# An antibody Fv against the pyruvate ferredoxin oxidoreductase delta subunit

The delta subunit of bacterial pyruvate ferredoxin oxidoreductase poses a problem of mixed chemistry. Its helices present leucines and aromatic rings, while nearby loops offer amides, charges and bare backbone. An antibody has to fit both kinds of surface while paying for the water it strips from polar groups.

The target sequence: MYYVAKVDQEKCATYNCRQCTLFCPEANTLMFDEDKNAAYVVEDRCKGCALCVYVCSDLLKRDCITMEMVT

The starting Fv: VH: QVQLVQSGAEVQKPGASVKVSCKASGYDSDISLTNWVRQATGQGLEWMGWMLTYLGKTGYAQKFQGRVTLTRNTSISTAYMELTSLRSEDTAVYYCATYVLTEDPGDPPQEYWGQGTLVTVSS VL: DIQLTQSPSSLSASVGDSVTITCRASQGIGKNLAWYQQRPGKVPEVLIYAASKLESGVPSRFSGSGSGTDFTLTISSLQPEDVATYYCQKDNAIDQTFGQGTRLEIK

Predicted starting complex, target first:
Amino acid sequence: MYYVAKVDQEKCATYNCRQCTLFCPEANTLMFDEDKNAAYVVEDRCKGCALCVYVCSDLLKRDCITMEMVT
Amino acid sequence: QVQLVQSGAEVQKPGASVKVSCKASGYDSDISLTNWVRQATGQGLEWMGWMLTYLGKTGYAQKFQGRVTLTRNTSISTAYMELTSLRSEDTAVYYCATYVLTEDPGDPPQEYWGQGTLVTVSS
Amino acid sequence: DIQLTQSPSSLSASVGDSVTITCRASQGIGKNLAWYQQRPGKVPEVLIYAASKLESGVPSRFSGSGSGTDFTLTISSLQPEDVATYYCQKDNAIDQTFGQGTRLEIK
């Protein structure tokens, strides 16, 4: 079992923000979807470091990204 | 006021190493993404690698893999770039450039550049 | 590895002209592209991020467009202070490669 980040894209789209995408250490993993105006995670690439959650929730207080367990 | 101040110019011989420092002030350096970029005289910008200060994670451009090491000393808000096995084509100005998170919801992260450090490699 | 190829390598234009610089990515990068201006003797400064969004304080005569693999920077009503080298850059975290640059001169 392991954890991956997931973005609530409907909520994320309300903020006009993409700051989390600059802070993901894994290549082409946390990206921005211009059509939805929201970030998204390519889950197969995510290593579960949770930095994007820290940026979005703890620093920016937006709570658009959570860690979810995968089995 | 955000500032990135780099160490002074260096002259090195082929085969040596150089370590350039980049001291940050005016923001919380723990939550920043720092890039290192170089520029030979009359040439374009060449990205070397990045570091996330919070995690201490680094990534390097393939061209520099094995020769460049990025480190930090968070107690003095300073990032370092070390380049080994220097050759004449490593002569360039080396820049640190940092994205700093902004608190305002609609504002993008701000990017700041150090003044550059000239490294000259000559026999 | 993603490569960015700019065109042209250099250009010369007159004050008041409109110029276009292109950047082509070797793979699709969505809108993860920035444009930088480097004036002679100065450090690079970002003009455009997310392919088309103007950085704060940048004159509206600068505009960007494109997505996927093909991007353009347009400078309308060229001014003397626009003498610089312009770079595109893939602007998400891990592979932040620059294009080779486009030198702009004013006649």
């Amino acid at each position: 079992m392991y954890y991956v980040a997931k973005v609530d894209q409907e909520k994320c789209a309300t903020y006009n923000c993409r700051q989390c995408t600059l802070f993901c250490p894994e290549a082409n993993t946390l990206m921005f979807d211009e059509d939805k105006n929201a970030a998204y995670v390519v889950e197969d690439r995510c290593k579960g470091c949770a930095l994007c959650v820290y940026v979005c929730s703890d620093l920016l207080k937006r709570d658009c990204i959570t860690m979810e367990m995968v089995t | 006021q955000v500032q990135l101040v780099q160490s002074g110019a260096e002259v090195q011989k082929p085969g040596a190493s150089v370590k350039v420092s980049c001291k940050a002030s005016g923001y919380d350096s723990d939550i920043s993404l720092t890039n290192w970029v170089r520029q030979a005289t009359g040439q374009g910008l060449e990205w070397m690698g990045w570091m996330l200060t919070y995690l201490g994670k680094t990534g390097y451009a393939q061209k520099f893999q094995g020769r460049v090491t990025l480190t930090r000393n968070t107690s003095i808000s300073t990032a370092y770039m070390e380049l080994t096995s220097l050759r004449s084509e490593d002569t360039a100005v080396y820049y640190c450039a940092t994205y700093v998170l902004t608190e305002d919801p609609g504002d993008p992260p701000q990017e700041y550049w150090g003044q550059g450090t000239l490294v000259t490699v000559s026999s | 590895d993603i490569q960015l190829t700019q065109s042209p390598s250099s250009l010369s234009a007159s004050v008041g002209d409109s110029v276009t610089i292109t950047c082509r990515a070797s793979q699709g990068i969505g809108k993860n592209l920035a444009w930088y201006q480097q004036r002679p003797g100065k450090v690079p400064e970002v003009l455009i991020y997310a392919a088309s969004k103007l950085e704060s304080g940048v004159p509206s005569r600068f505009s960007g467009s494109g997505s996927g693999t093909d991007f353009t920077l347009t400078i309308s009503s060229l001014q003397p202070e626009d003498v610089a080298t312009y770079y595109c850059q893939k602007d998400n975290a891990i592979d932040q490669t620059f294009g080779q640059g486009t030198r702009l001169e004013i006649k």

All structures and binding effects here are computed, and none is measured. Numbering runs sequentially along each chain rather than by an antibody scheme. Each step mutates the parent sequence, the best design so far, and is judged against it.

## The heavy-chain loops and CDR-L3

Step 1, heavy Y54K + L101T, is predicted to bind worse. In the parent, heavy Tyr54 rests on target Leu51, and heavy Leu101 nestles among target Gln19, Phe23, Val55, Leu59 and Leu60. The variant cannot be placed reliably. A small, polar threonine may underfill that greasy patch, though the lysine could also be responsible.

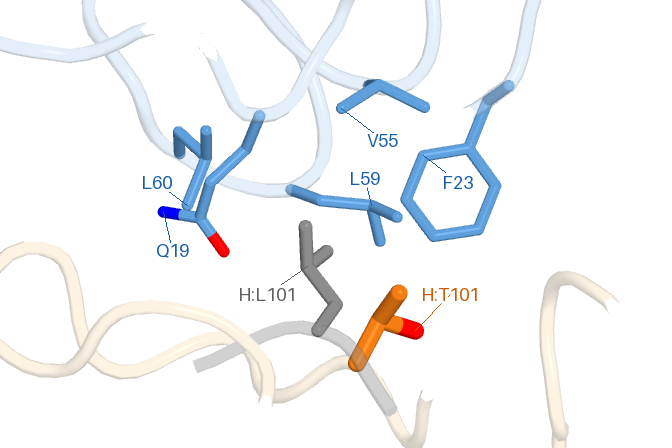
Heavy L101T is laid onto the parent's pose, with the old side chain gray, the new one orange, and target Gln19, Phe23, Val55, Leu59 and Leu60 blue. These views use one predicted model apiece and draw its polar contacts as dashes; only those that persist from model to model count as bonds in the text.

In step 2, heavy K57H + P105D with light K90S also gives worse predicted binding. Heavy Lys57 originally meets target Pro25, heavy Pro105 grazes target Tyr15, Asn16 and Arg62, and light Lys90 has no lasting contact. With no dependable pose for the variant, the cause stays open.

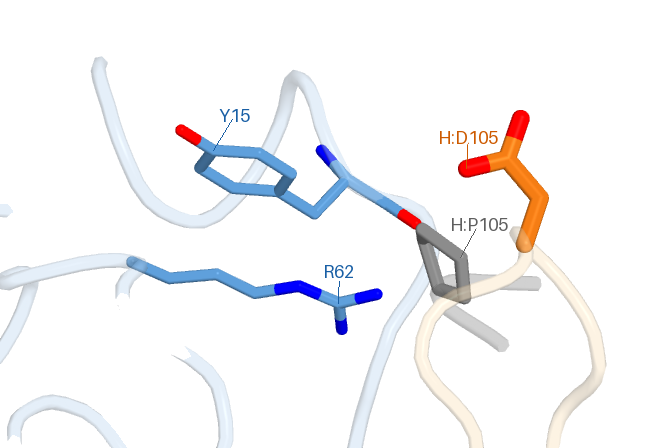
Heavy P105D is shown beside target Tyr15 and Arg62.

Light I94Q, step 3, is predicted to bind worse. The CDR-L3 isoleucine lies against target Pro25 and Ala27, whereas the glutamine variant has no clear binding position. A long, flexible amide may fit this loop poorly.

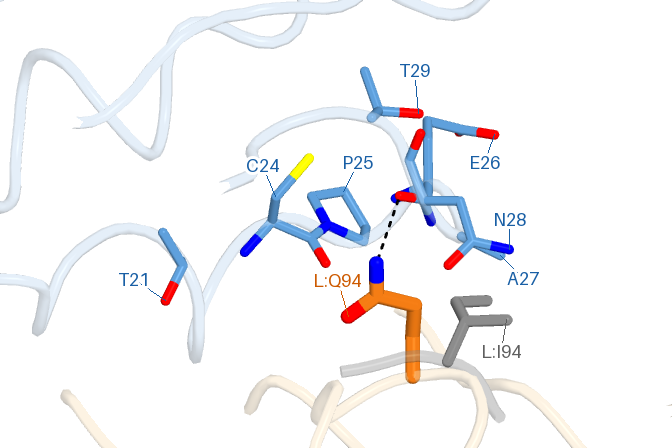
Light I94Q faces the target stretch from Cys24 to Thr29.

## Around target Leu22 and Pro25

Step 4 combines heavy Y99W + G106Q + P109Y, and predicted binding worsens. In the parent's CDR-H3, Tyr99 and Pro109 share target Leu22, Pro109 also reaches target Gln19, and Gly106 skims the surface. The variant's placement is uncertain, and three larger residues could crowd or reshape the loop.

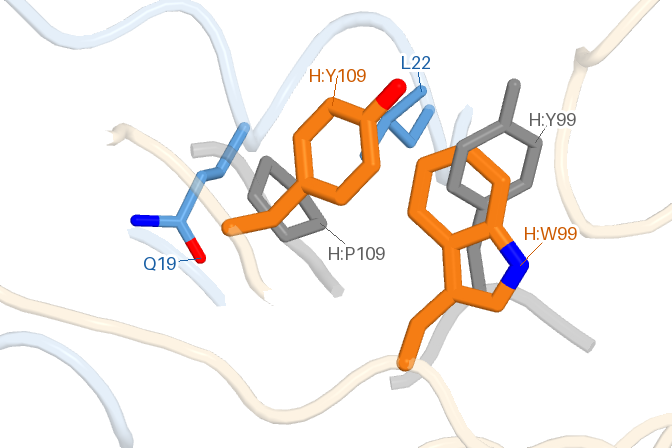
Heavy Y99W + P109Y appears with target Gln19 and Leu22.

Step 5 isolates heavy Y99W, which is likewise predicted to bind worse. Again no trustworthy pose emerges, so this mutation is enough to do harm. The indole may be too bulky where tyrosine meets target Leu22.

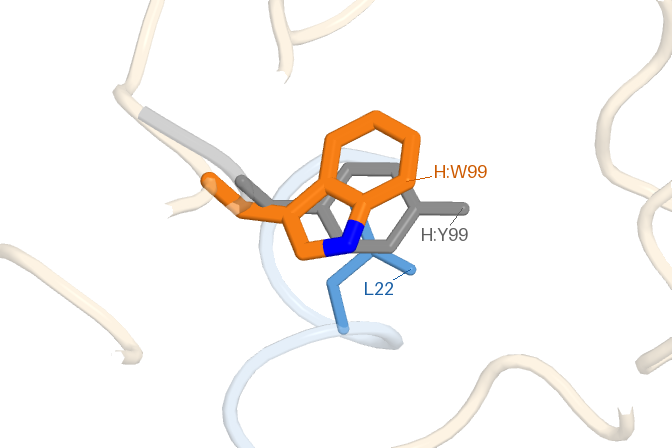
Heavy Y99W sits next to target Leu22.

With light I94S in step 6, predicted binding is about unchanged. Serine keeps target Pro25 and Ala27, adds Glu26, and hydrogen-bonds to the Ala27 backbone, while some heavy-chain contacts rearrange. Polarity is thus tolerated, suggesting that glutamine's difficulty is length or geometry. The parent keeps isoleucine.

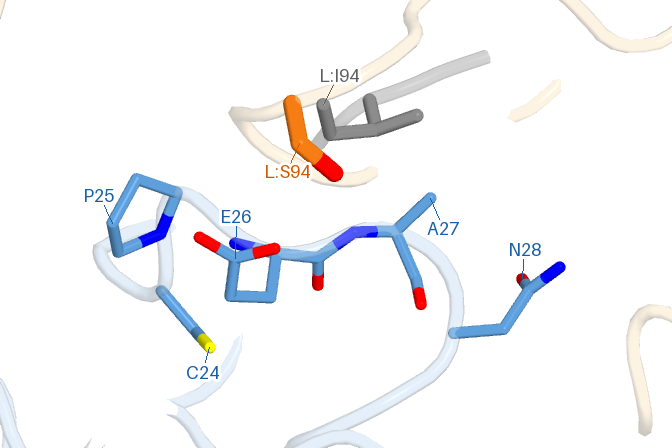
Light I94S is drawn against target Cys24 through Asn28.

Heavy Y54Q + K57M, step 7, is predicted to bind about as well as the parent. These positions give up target Leu51 and Pro25 respectively, and the glutamine only brushes target Tyr54. Heavy Leu33 meanwhile gains target Phe23. Neither lost contact seems essential in this pose, and neither mutation is kept.

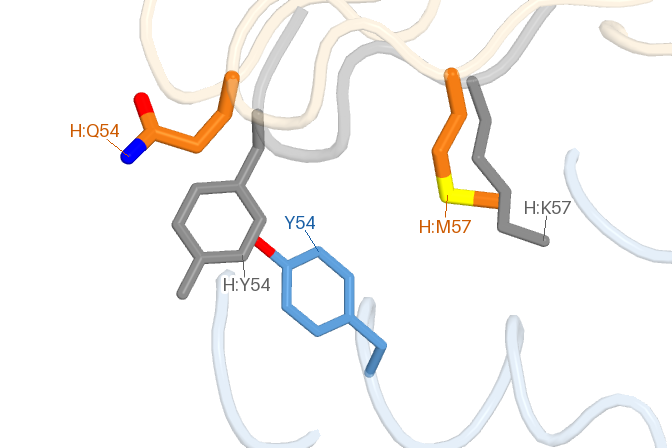
Heavy Y54Q + K57M is shown near target Tyr54, with the old binder laid onto the new pose.

Step 8, heavy L33P + D104S, is predicted to bind worse. In the parent, heavy Leu33 touches target Leu22 and heavy Asp104 hardly reaches target Arg62. The variant yields no convincing complex. Proline may distort the CDR-H1 backbone, but its effect cannot be separated from serine's.

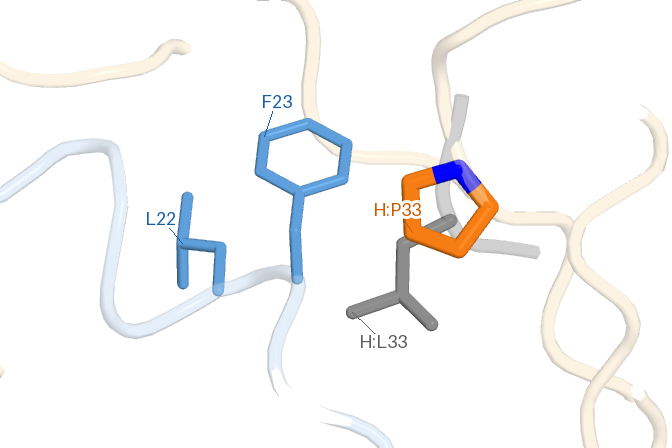
Heavy L33P lies beside target Leu22 and Phe23.

## CDR-H1 and CDR-H2 on the target helices

Step 9, heavy L52F + E103L with light D95R, is predicted to bind better and becomes the parent sequence. Heavy Leu52 contacts target Phe23, Pro25 and Leu51; in a shifted pose, phenylalanine exchanges Pro25 for target Tyr54 and Leu59. Heavy Leu103 settles on target Leu60 and makes a backbone hydrogen bond to target Arg62, both only grazed by the glutamate. Light Arg95 just reaches target Pro25, where aspartate had no stable contact. Fuller coverage of nonpolar surface is a plausible explanation, although no single mutation can take the credit.

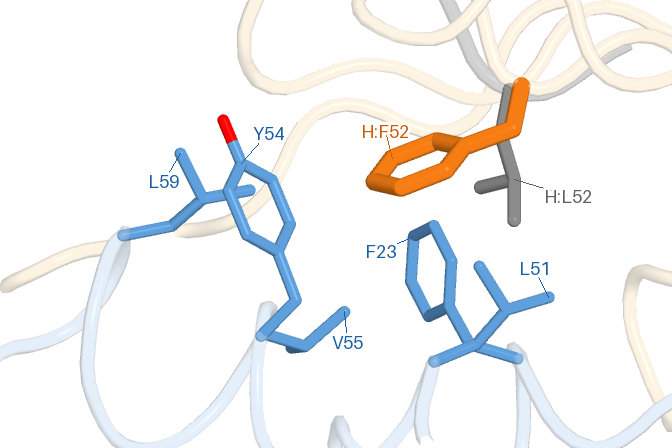
Heavy L52F is shown among target Phe23, Leu51, Tyr54, Val55 and Leu59, with the old binder laid onto the new pose.

Heavy I31L in step 10 improves predicted binding and is carried forward. Both isomers touch target Leu59, but heavy Tyr54 now also leans on target Asp58. Moving the side-chain branch away from the backbone may let the neighbouring loop settle.

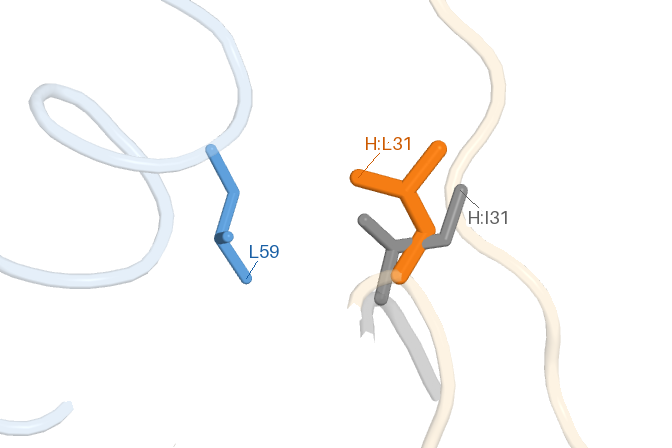
Heavy I31L appears beside target Leu59.

For step 11, heavy L31F + Y54F with light I94L, the prediction is worse binding. Heavy Phe31 retains target Leu59. Heavy Phe54 moves from target Asp58 and Leu59 to target Tyr54, losing the hydrogen bond that tyrosine makes to Asp58. Light Leu94 preserves the packing on target Phe23, Cys24 and Pro25, but loses a backbone bond to target Leu22. Either missing bond could contribute.

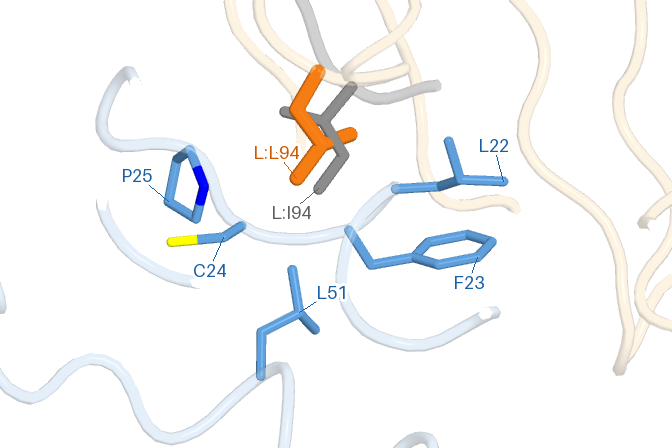
Light I94L is drawn with target Leu22 through Pro25 and Leu51.

Step 12, heavy L55H + D107Q, is predicted to bind worse. Histidine meets target Tyr54 as leucine does, and heavy position 107 still skims target Gln19. Heavy Tyr54, however, loses its hydrogen bond to target Asp58 and its packing there and on Leu59. New CDR-L3 contacts apparently do not compensate.

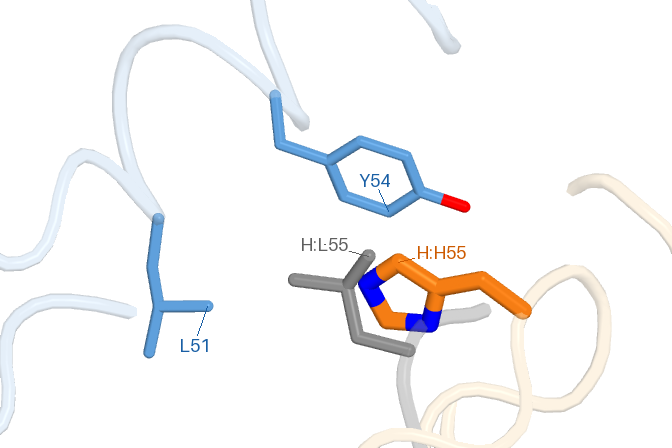
Heavy L55H sits near target Leu51 and Tyr54.

## The light chain and the target's Asn28 loop

In step 13, heavy P108G with light D91E is predicted to bind better, and both mutations are kept. Heavy position 108 has no persistent contact before or after, and light position 91 stays at the fringe of target Leu22, so direct contacts do not explain the gain. Elsewhere, heavy Tyr99 gains target Phe23, light Gln27 hydrogen-bonds to target Asn28, and heavy Pro109 leaves target Leu22. The loops may be readjusting.

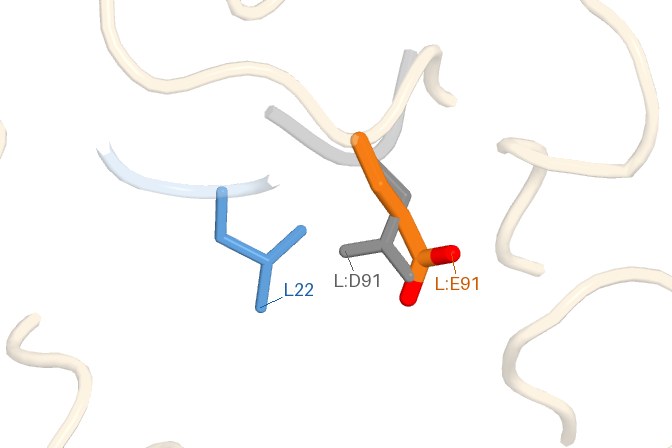
Light D91E is shown with target Leu22.

Light I29L + A93S, step 14, gives better predicted binding and joins the parent sequence. Light Leu29 remains marginal, brushing target Met31 as well as Asn28. Light Ser93 rests on target Ala27, giving up alanine's contact with target Phe23 and backbone bond to Leu22. Light Asn92 takes over target Asn28 from light Gln27, engaging it through packing and both backbone and side-chain hydrogen bonds. Amides can both donate and accept such bonds, so this pairing may underlie the gain.

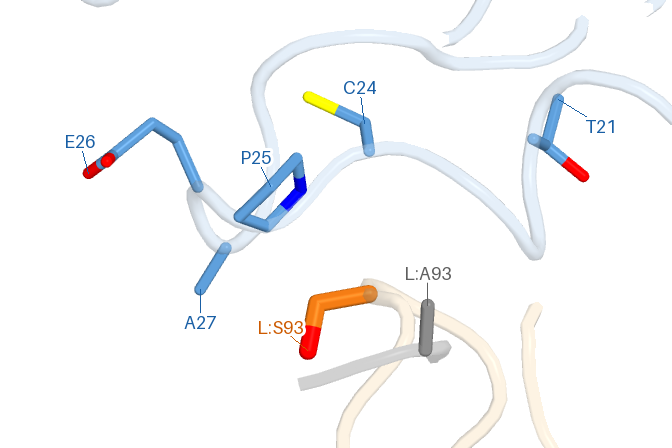
Light A93S faces target Thr21 and Cys24 through Ala27, with the old binder laid onto the new pose.

Step 15, heavy L55K + D104E with light S93A, leaves predicted binding about level and is not adopted. Heavy Lys55 still lies on target Tyr54, perhaps through its aliphatic stem, and light Ala93 keeps target Ala27. Heavy Glu104 turns a glancing contact with target Arg62 into a backbone hydrogen bond, while heavy Asp107 gains target Arg18. The serine hydroxyl may be dispensable, unless these gains mask its loss.

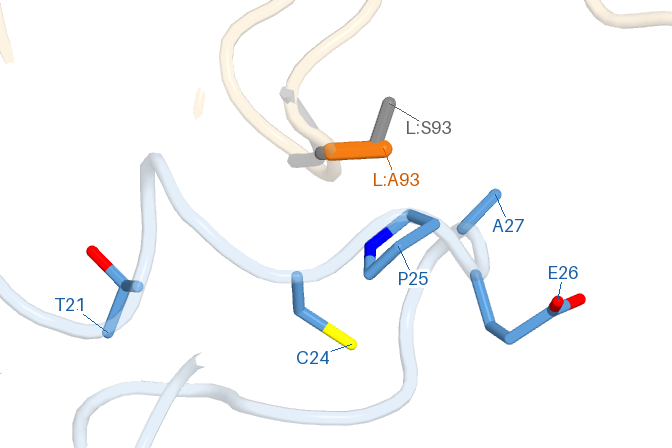
Light S93A appears with target Thr21 and Cys24 through Ala27.

## The interface as a whole

The best design comes from step 14 and carries heavy I31L + L52F + E103L + P108G and light I29L + D91E + A93S + D95R. It is predicted to bind far better than the start, with a confidently modelled interface.

Its sequence: VH: QVQLVQSGAEVQKPGASVKVSCKASGYDSDLSLTNWVRQATGQGLEWMGWMFTYLGKTGYAQKFQGRVTLTRNTSISTAYMELTSLRSEDTAVYYCATYVLTLDPGDGPQEYWGQGTLVTVSS VL: DIQLTQSPSSLSASVGDSVTITCRASQGLGKNLAWYQQRPGKVPEVLIYAASKLESGVPSRFSGSGSGTDFTLTISSLQPEDVATYYCQKENSIRQTFGQGTRLEIK

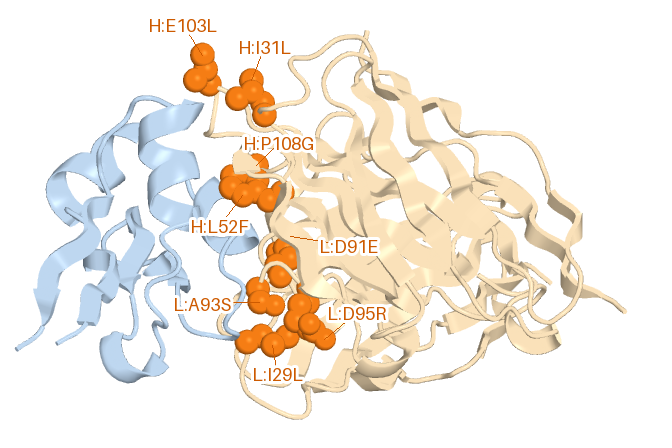
The final complex shows the target in pale blue and the binder in pale orange, with side chains that differ from the start as orange spheres.

The predictions favor hydrophobic cover over target Leu22, Phe23, Leu51, Val55, Leu59 and Leu60. Aromatic heavy Phe52 and Tyr99 supply it, together with leucines at heavy 31, 33, 101 and 103 and light Ile94. Around this core they favor hydrogen-bond partners: heavy Tyr54 for target Asp58, light Asn92 for target Asn28, and backbone bonds from CDR-H3 to target Gln19 and Arg62 and from light Ile94 to target Cys24.

The clearest substitutions to avoid, at least in the starting background, are tryptophan at heavy 99 and glutamine at light 94. Threonine at heavy 101, proline at heavy 33 and changes that pull heavy Tyr54 off target Asp58 also deserve caution, though that evidence comes only from combined mutations.